# Side-chain replacements in a minibinder for an SRPBCC family protein

The starting design is a 65-residue minibinder that lays two helices against an SRPBCC family protein.

Target sequence: MTFSHTISAPPEKVWRCLTDVARYPALLTKVDATELLHGQAFGTGTSWRETRRPYGWPVTVELRVTDCRPPFRYVVECFAGGHGVTEYRLVPGAAGGTTDLQLTYTLTGGSPIHRISRIIARRRFVTCVRENNVQDLLDIERACGANA

Starting design: SRELREMETVLLNKLGYIKMLKKDYDAAVARGASDDEVAEADRNVDDASLDFQKALMKYIQARRQ

Predicted structure:
């Protein structure tokens, strides 16, 4: 699944926002807390715990950066009932000083129950993924736009 | 463990229930049921899917991967 939004800020500014993991609880509406585990500077191998409340109670997952090409692209993985992979692309926009921020989420593997659930409960699965990713993109736009 | 196996059984039953509700939705659409009946059938699928997603998240957390 791919989500995109045009942000009125250049890629370097959007990059600094996206990769400031310690500030996620202040920047991202759906993030309650983060805890850096590895990597003082954001890059390949950076990992953190991230806590959200998708169903009203706290859920903590561990994320790790597997590829990082500043300021244009990075990839994050998460193992929570499957292998979740998120690719972030910061494409310089058609208008100067803008960024087309593209987020591609894939989920593979997991137990038979996890794999079957993505078929049988597909509508709710897609809705949950969309709500989290779209809200994060809107929050990043707000953070960058406040400085424009 | 036995607790994880019991949770798996609950999840499979909830998946079967969602499948039944989707069949009910498809049947209502096929026979041209009222907008209200179709909307209720759709809501039943969505509610059951959310209930399943909550149970699945608890199972994932209990598994401690």
């Amino acid at each position: 699944m791919t989500f995109s939004h045009t942000i009125s800020a250049p890629p370097e500014k959007v990059w600094r926002c996206l990769t400031d993991v310690a500030r996620y609880p202040a920047l991202l509406t759906k993030v309650d807390a983060t805890e850096l585990l590895h990597g003082q500077a954001f890059g390949t191998g950076t990992s953190w715990r991230e806590t959200r409340r998708p169903y009203g109670w706290p859920v903590t997952v561990e994320l790790r950066v597997t590829d990082c090409r500043p300021p244009f692209r990075y990839v994050v993985e998460c193992f929570a009932g499957g292998h979740g992979v998120t690719e972030y692309r910061l494409v310089p926009g058609a208008a100067g000083g803008t960024t087309d921020l593209q987020l591609t989420y894939t989920l593979t593997g997991g137990s038979p129950i996890h794999r079957i659930s993505r078929i049988i409960a597909r509508r709710r699965f897609v809705t949950c993924v969309r709500e989290n990713n779209v809200q994060d993109l809107l929050d990043i736009e707000r953070a960058c736009g406040a400085n424009a | 463990s036995r607790e994880l196996r019991e949770m798996e059984t609950v999840l499979l039953n909830k998946l079967g229930y969602i499948k039944m509700l989707k069949k009910d939705y498809d049947a209502a659409v096929a026979r041209g049921a009222s907008d209200d009946e179709v909307a209720e059938a759709d809501r039943n699928v969505d509610d059951a899917s959310l209930d399943f997603q909550k149970a699945l998240m608890k199972y994932i957390q209990a598994r401690r991967q």

Binder helix 1 runs along a target helix, touching I113, S117 and I120. Binder helix 2 forms salt bridges with target R123 and R124, then continues past a target loop carrying Y55 and W57. All structures and binding outcomes here are computed predictions, with no measurement behind them.

Each trial makes one replacement in the binder and is compared with the baseline, the best design up to that point.

## Trial 1: Q53I

Is binding impaired by Q53I?

Prediction: Yes, it is impaired. Q53, in helix 2, rests against target Y55 and R124, but the isoleucine variant cannot be placed reliably. Isoleucine branches right beside the backbone, a shape that may fit this helical site poorly.

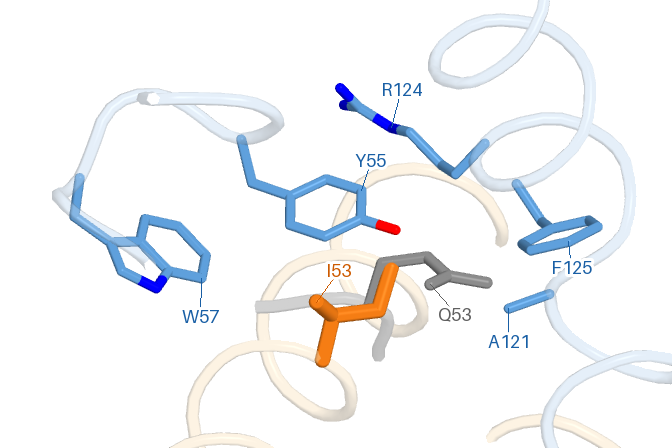
Q53I, with the old side chain in gray, the new one in orange, and target Y55, W57, A121, R124 and F125 in blue. Only one of the repeated predictions is pictured each time, with dashes for its possible hydrogen bonds; the text follows the consensus of the predictions, so the two can differ.

## Trial 2: Q61N

Does Q61N retain, exceed or fall short of the baseline's binding?

Prediction: It falls short. Near the end of helix 2, Q61 hydrogen-bonds to target W57 and the backbone of target P58. Asparagine keeps the amide but is one carbon shorter. It may be unable to reach those partners, though the variant's placement is too uncertain to tell.

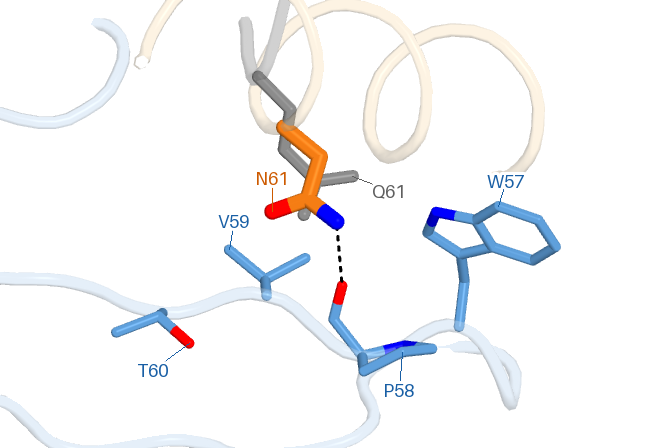
Q61N beside target W57, P58, V59 and T60.

## Trial 3: Q61I

Is Q61I expected to strengthen or weaken binding?

Prediction: Neither; binding stays about the same. Isoleucine gives up both hydrogen bonds and leans on target V59, while binder M57 loses contact with target W57. The new nonpolar contact may offer compensation that asparagine cannot. The baseline keeps Q61.

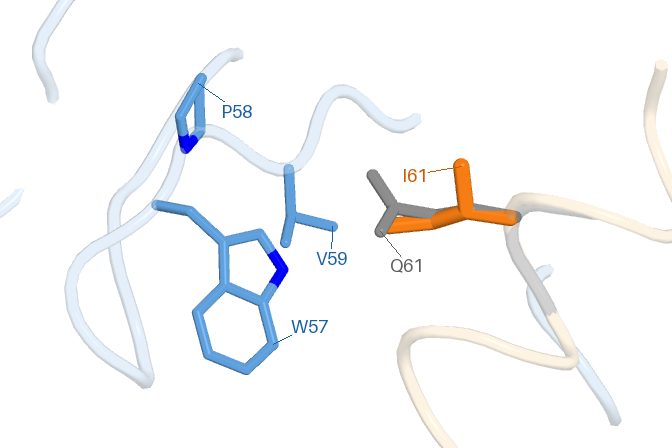
Q61I with target W57, P58 and V59.

## Trial 4: K58V

Does K58V improve complementarity at the interface?

Prediction: No, binding worsens. K58 in helix 2 lies against target W57, and with valine the binder has no dependable pose. Lysine's long chain can stretch across an aromatic ring, which valine is probably too short to do.

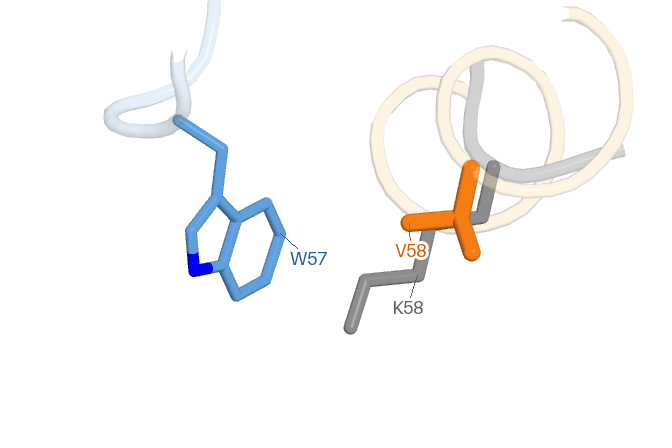
K58V next to target W57.

## Trial 5: L12N

Is the L12N variant a stronger or weaker binder than the baseline?

Prediction: Neither, it is about on par. Leucine and asparagine both only graze target I113 from helix 1, which may be why polarity matters little here. Binder R64 gains a hydrogen bond to the backbone of target T60 without evident benefit, and L12 stays.

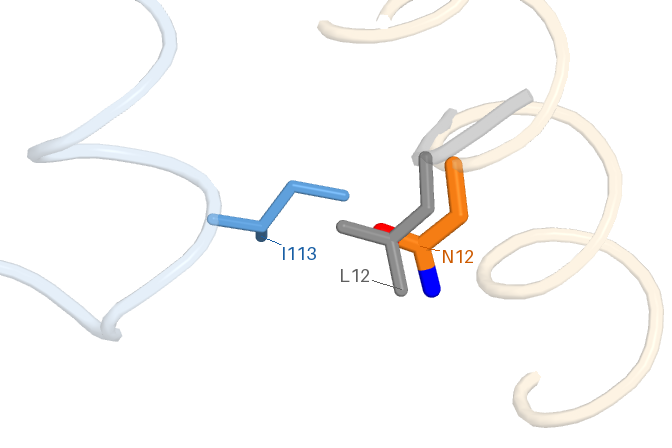
L12N near target I113.

## Trial 6: D46F

What is the verdict on D46F?

Prediction: Detrimental. D46 in helix 2 forms a salt bridge with target R124. Phenylalanine puts a bulky, uncharged ring in its place, and no convincing bound arrangement emerges. Losing the charge pair is a likely cause.

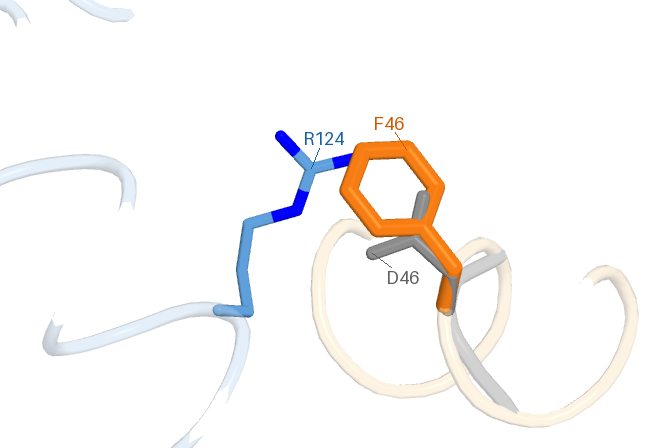
D46F laid onto the earlier design's pose, with target R124.

## Trial 7: Q53L

Is binding impaired by Q53L?

Prediction: Not at all; it is greatly enhanced. Leucine keeps glutamine's contacts with target Y55 and R124 and adds target A121 and F125. This largely nonpolar pocket seems to suit a hydrophobic side chain of the right shape, since leucine branches farther from the backbone than the unfavorable isoleucine. Q53L joins the baseline.

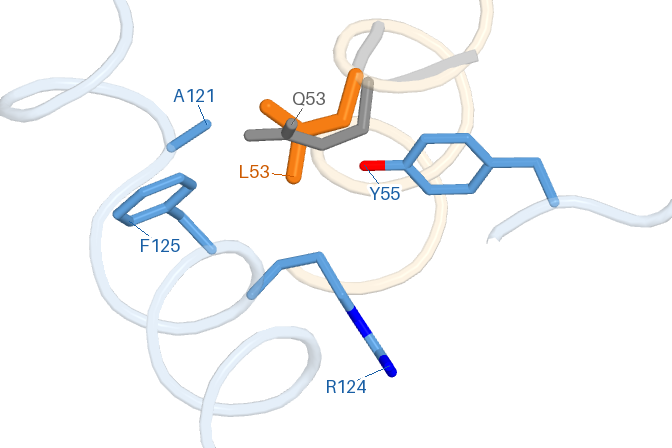
Q53L among target Y55, A121, R124 and F125.

## Trial 8: Y59G

Does Y59G match, surpass or fall below the baseline's binding?

Prediction: It falls far below. Y59 in helix 2 has no consistent contact with the target, yet the glycine variant has no reliable pose. The contacts do not explain this. Glycine's flexibility may destabilize the helix that carries much of the interface.

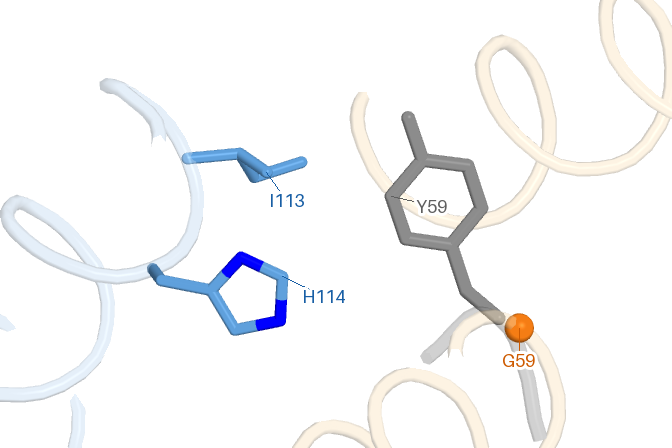
Y59G with target I113 and H114.

## Trial 9: Y59E

Is Y59E predicted to strengthen or weaken binding?

Prediction: Neither; binding is about level. Glutamate hydrogen-bonds to target H114 and binder L15 picks up target I113, but binder L53 loses target Y55. Tyrosine's ring thus seems dispensable, consistent with glycine's problem lying in the backbone. The baseline keeps Y59.

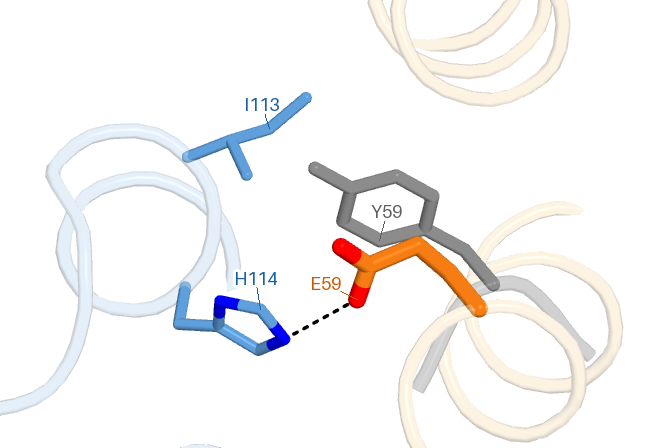
Y59E with target I113 and H114.

## Trial 10: K22I

Does K22I improve the fit with the target?

Prediction: No, binding worsens sharply. K22 reaches from helix 1 to hydrogen-bond with the backbone of target I120. Isoleucine's side chain cannot donate that bond, and the binder's position becomes uncertain, suggesting that the lysine helps anchor helix 1.

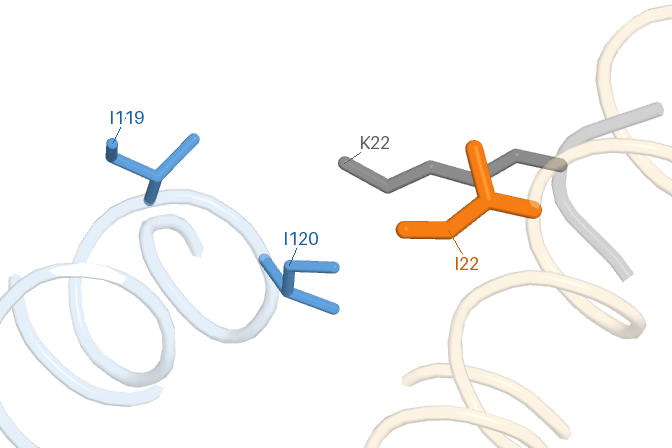
K22I beside target I119 and I120.

## Trial 11: K58Y

Does K58Y make a stronger or weaker binder than the baseline?

Prediction: Weaker. Tyrosine only brushes target W57, where lysine rests firmly, and binder Q61 loses its hydrogen bonds to target W57 and the P58 backbone. A rigid ring apparently follows this loop less well than a flexible chain.

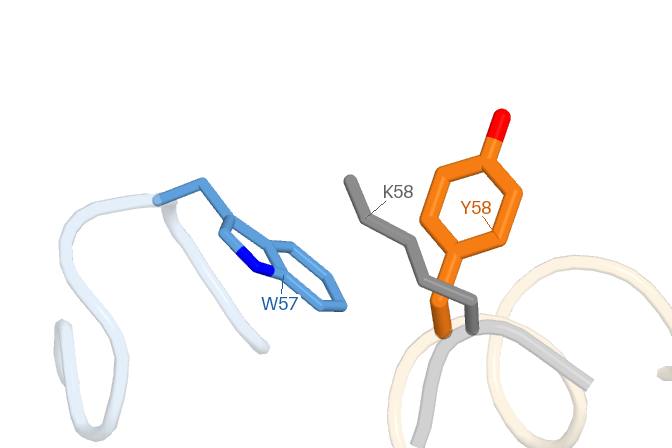
K58Y next to target W57.

## Trial 12: D46H

What is the verdict on D46H?

Prediction: Strongly detrimental. Histidine can form hydrogen bonds, but it lacks the negative charge that pairs D46 with target R124, and the complex cannot be modelled with confidence. Together with D46F, this points to a preference for a small acidic side chain.

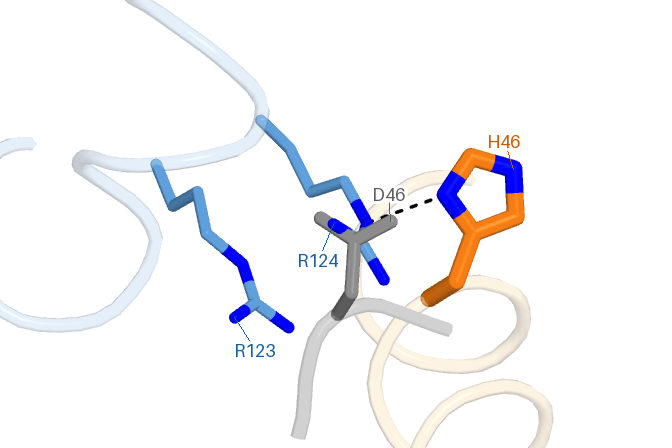
D46H with target R123 and R124.

## Trial 13: D42N

Is binding impaired by D42N?

Prediction: Yes, it is impaired. D42 in helix 2 holds target R123 through a salt bridge and a backbone hydrogen bond. Asparagine still hydrogen-bonds to that arginine but loses the salt bridge. Because the two side chains are nearly the same size, charge is probably what matters.

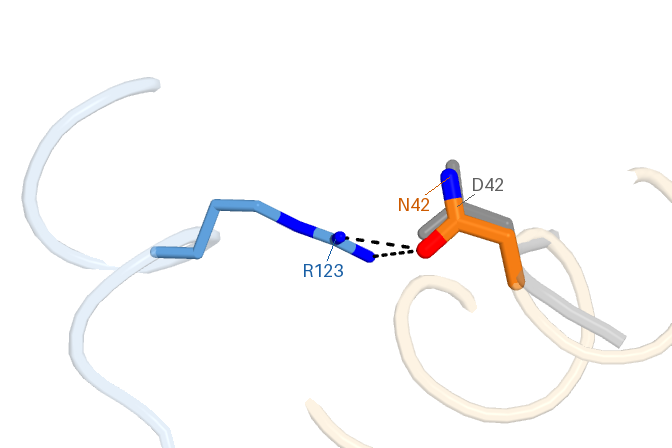
D42N beside target R123.

## Trial 14: I60S

Does I60S retain, exceed or fall short of the baseline's binding?

Prediction: It exceeds it. I60 in helix 2 sits against target G81 and H114, whereas serine hydrogen-bonds to that histidine. Binder Y59 now also touches target H114, and binder R63 hydrogen-bonds to target S111. A small polar residue may let this end of the helix settle more favorably. I60S joins Q53L in the baseline.

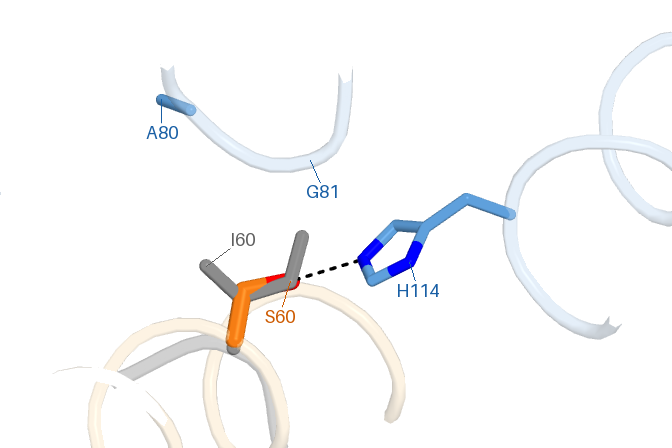
I60S with target A80, G81 and H114.

## Trial 15: K58N

Is K58N expected to strengthen or weaken binding?

Prediction: It weakens binding greatly. Asparagine loses lysine's hold on target W57 and finds no lasting partner. Binder M57 and Q61 also let go of that tryptophan, and binder R63 loses its bond to target S111. A new bond from binder R64 to the target T60 backbone does not compensate. Lysine seems to support the surrounding contacts as well as making its own.

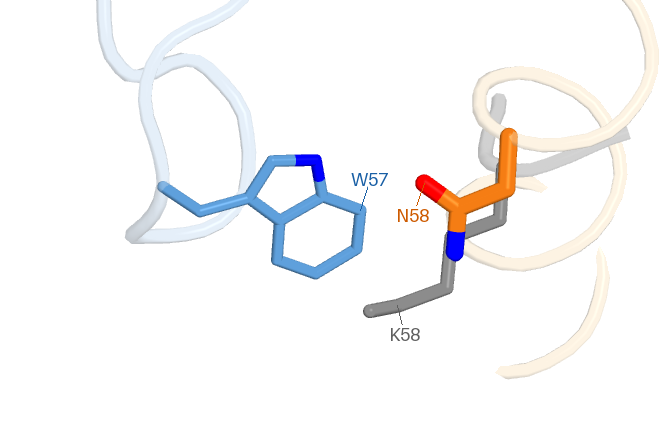
K58N next to target W57.

## Trial 16: F52S

Does F52S improve complementarity at the interface?

Prediction: Yes, binding improves. F52 in helix 2 presses on target S117, while serine merely skims target A121. The gains come elsewhere: binder L12 and L56 settle against target I113, and binder L15 against target S117. Removing the bulky ring plausibly lets both helices sit more snugly. The baseline becomes Q53L+I60S+F52S.

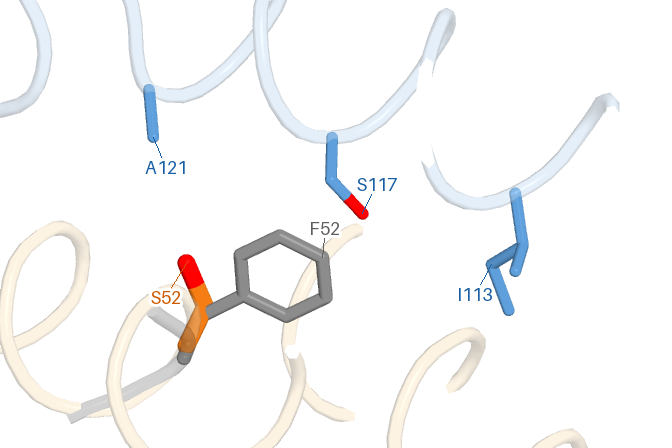
F52S with target I113, S117 and A121.

## Trial 17: K54R

Is the K54R variant a stronger or weaker binder than the baseline?

Prediction: Weaker. K54 in helix 2 lies against target Y55 and W57. Arginine keeps both contacts and adds a hydrogen bond to the backbone of target Y55, so the contacts leave the decline unexplained.

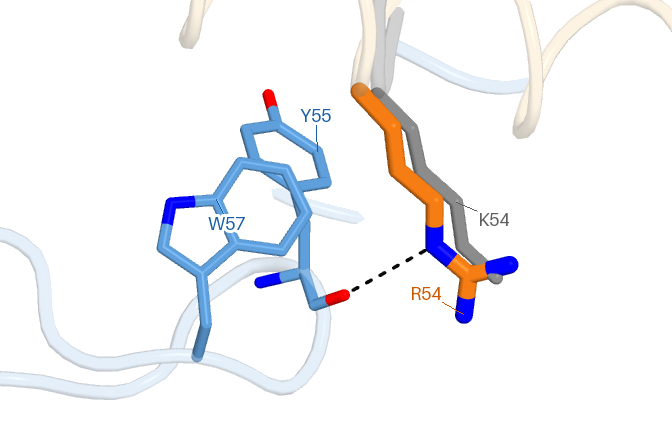
K54R beside target Y55 and W57.

## Trial 18: K54Q

What is the verdict on K54Q?

Prediction: Detrimental. Glutamine still touches target Y55 and bonds to its backbone, but loses target W57. Binder M57 and Q61 lose that tryptophan too, and binder L56 parts from target I113. These losses may contribute, although arginine's result suggests that keeping the contacts is not enough to stand in for lysine.

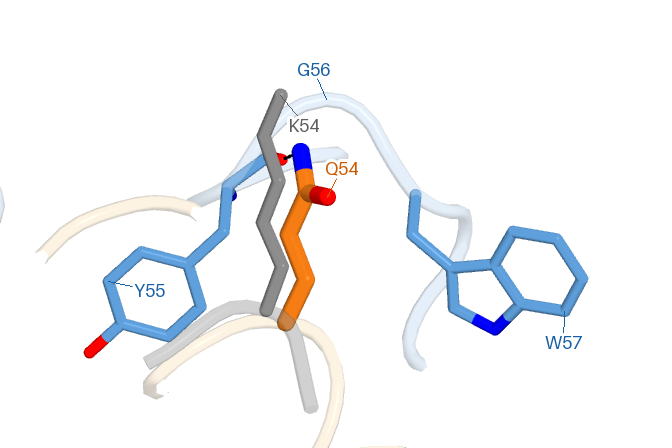
K54Q with target Y55, G56 and W57.

## Trial 19: L15I

Is binding impaired by L15I?

Prediction: No, it is preserved. In helix 1, isoleucine keeps leucine's contact with target I120 and trades target S117 for I116. Binder K22 gains packing against target I120, while binder Y59 loses target I113. This nonpolar stretch seems to accept either shape, and the baseline keeps L15.

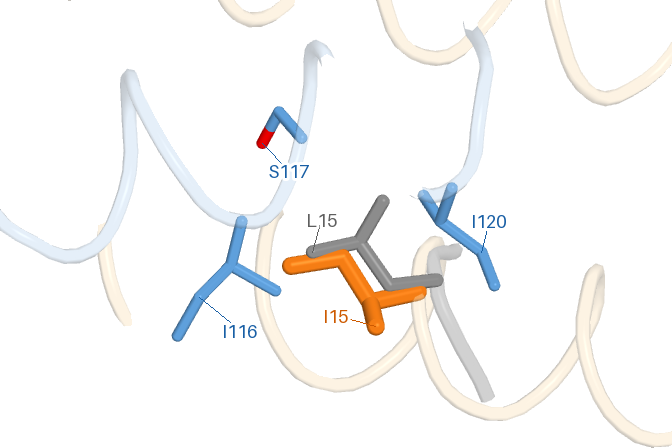
L15I with target I116, S117 and I120.

## The design with F52S+Q53L+I60S

The best design of the series carries F52S+Q53L+I60S. It is predicted to bind far better than the starting design, and its interface is modelled with confidence.

Final sequence: SRELREMETVLLNKLGYIKMLKKDYDAAVARGASDDEVAEADRNVDDASLDSLKALMKYSQARRQ

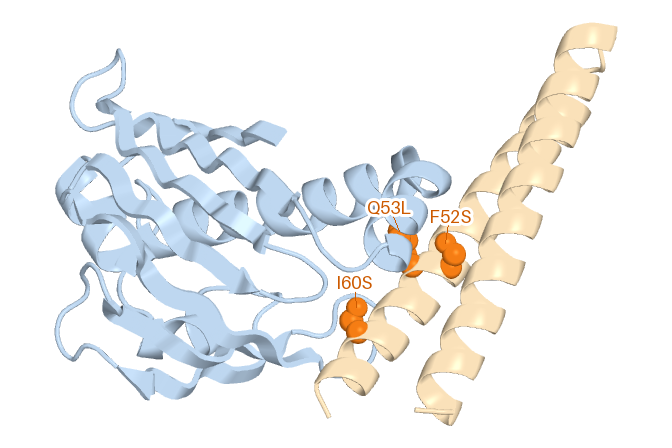
The whole final complex, with the target in pale blue, the binder in pale orange and the side chains changed by F52S+Q53L+I60S as orange spheres.

## What does this target want from a binder?

The predictions favor an interface carried mainly by helix 2, with leucine at binder position 53 among target Y55, A121, R124 and F125. They favor serine over the larger hydrophobic residues at binder positions 52 and 60, where it appears to help other side chains reach the target and, at 60, hydrogen-bonds to target H114.

On either side of this core, the predictions favor keeping binder D42 and D46 opposite target R123 and R124, and binder K54 and K58 against the target's aromatic loop. Helix 1 contributes nonpolar side chains along target I113 and I120, with leucine or isoleucine at position 15, and a K22 that bonds to the target backbone. Binder position 61 does about equally well with glutamine or isoleucine.

The predictions argue against neutralizing either aspartate, placing isoleucine at 53, glycine at 59 or asparagine at 61, and replacing the lysines at 22, 54 or 58. At 54, even arginine with an extra hydrogen bond is expected to bind less well.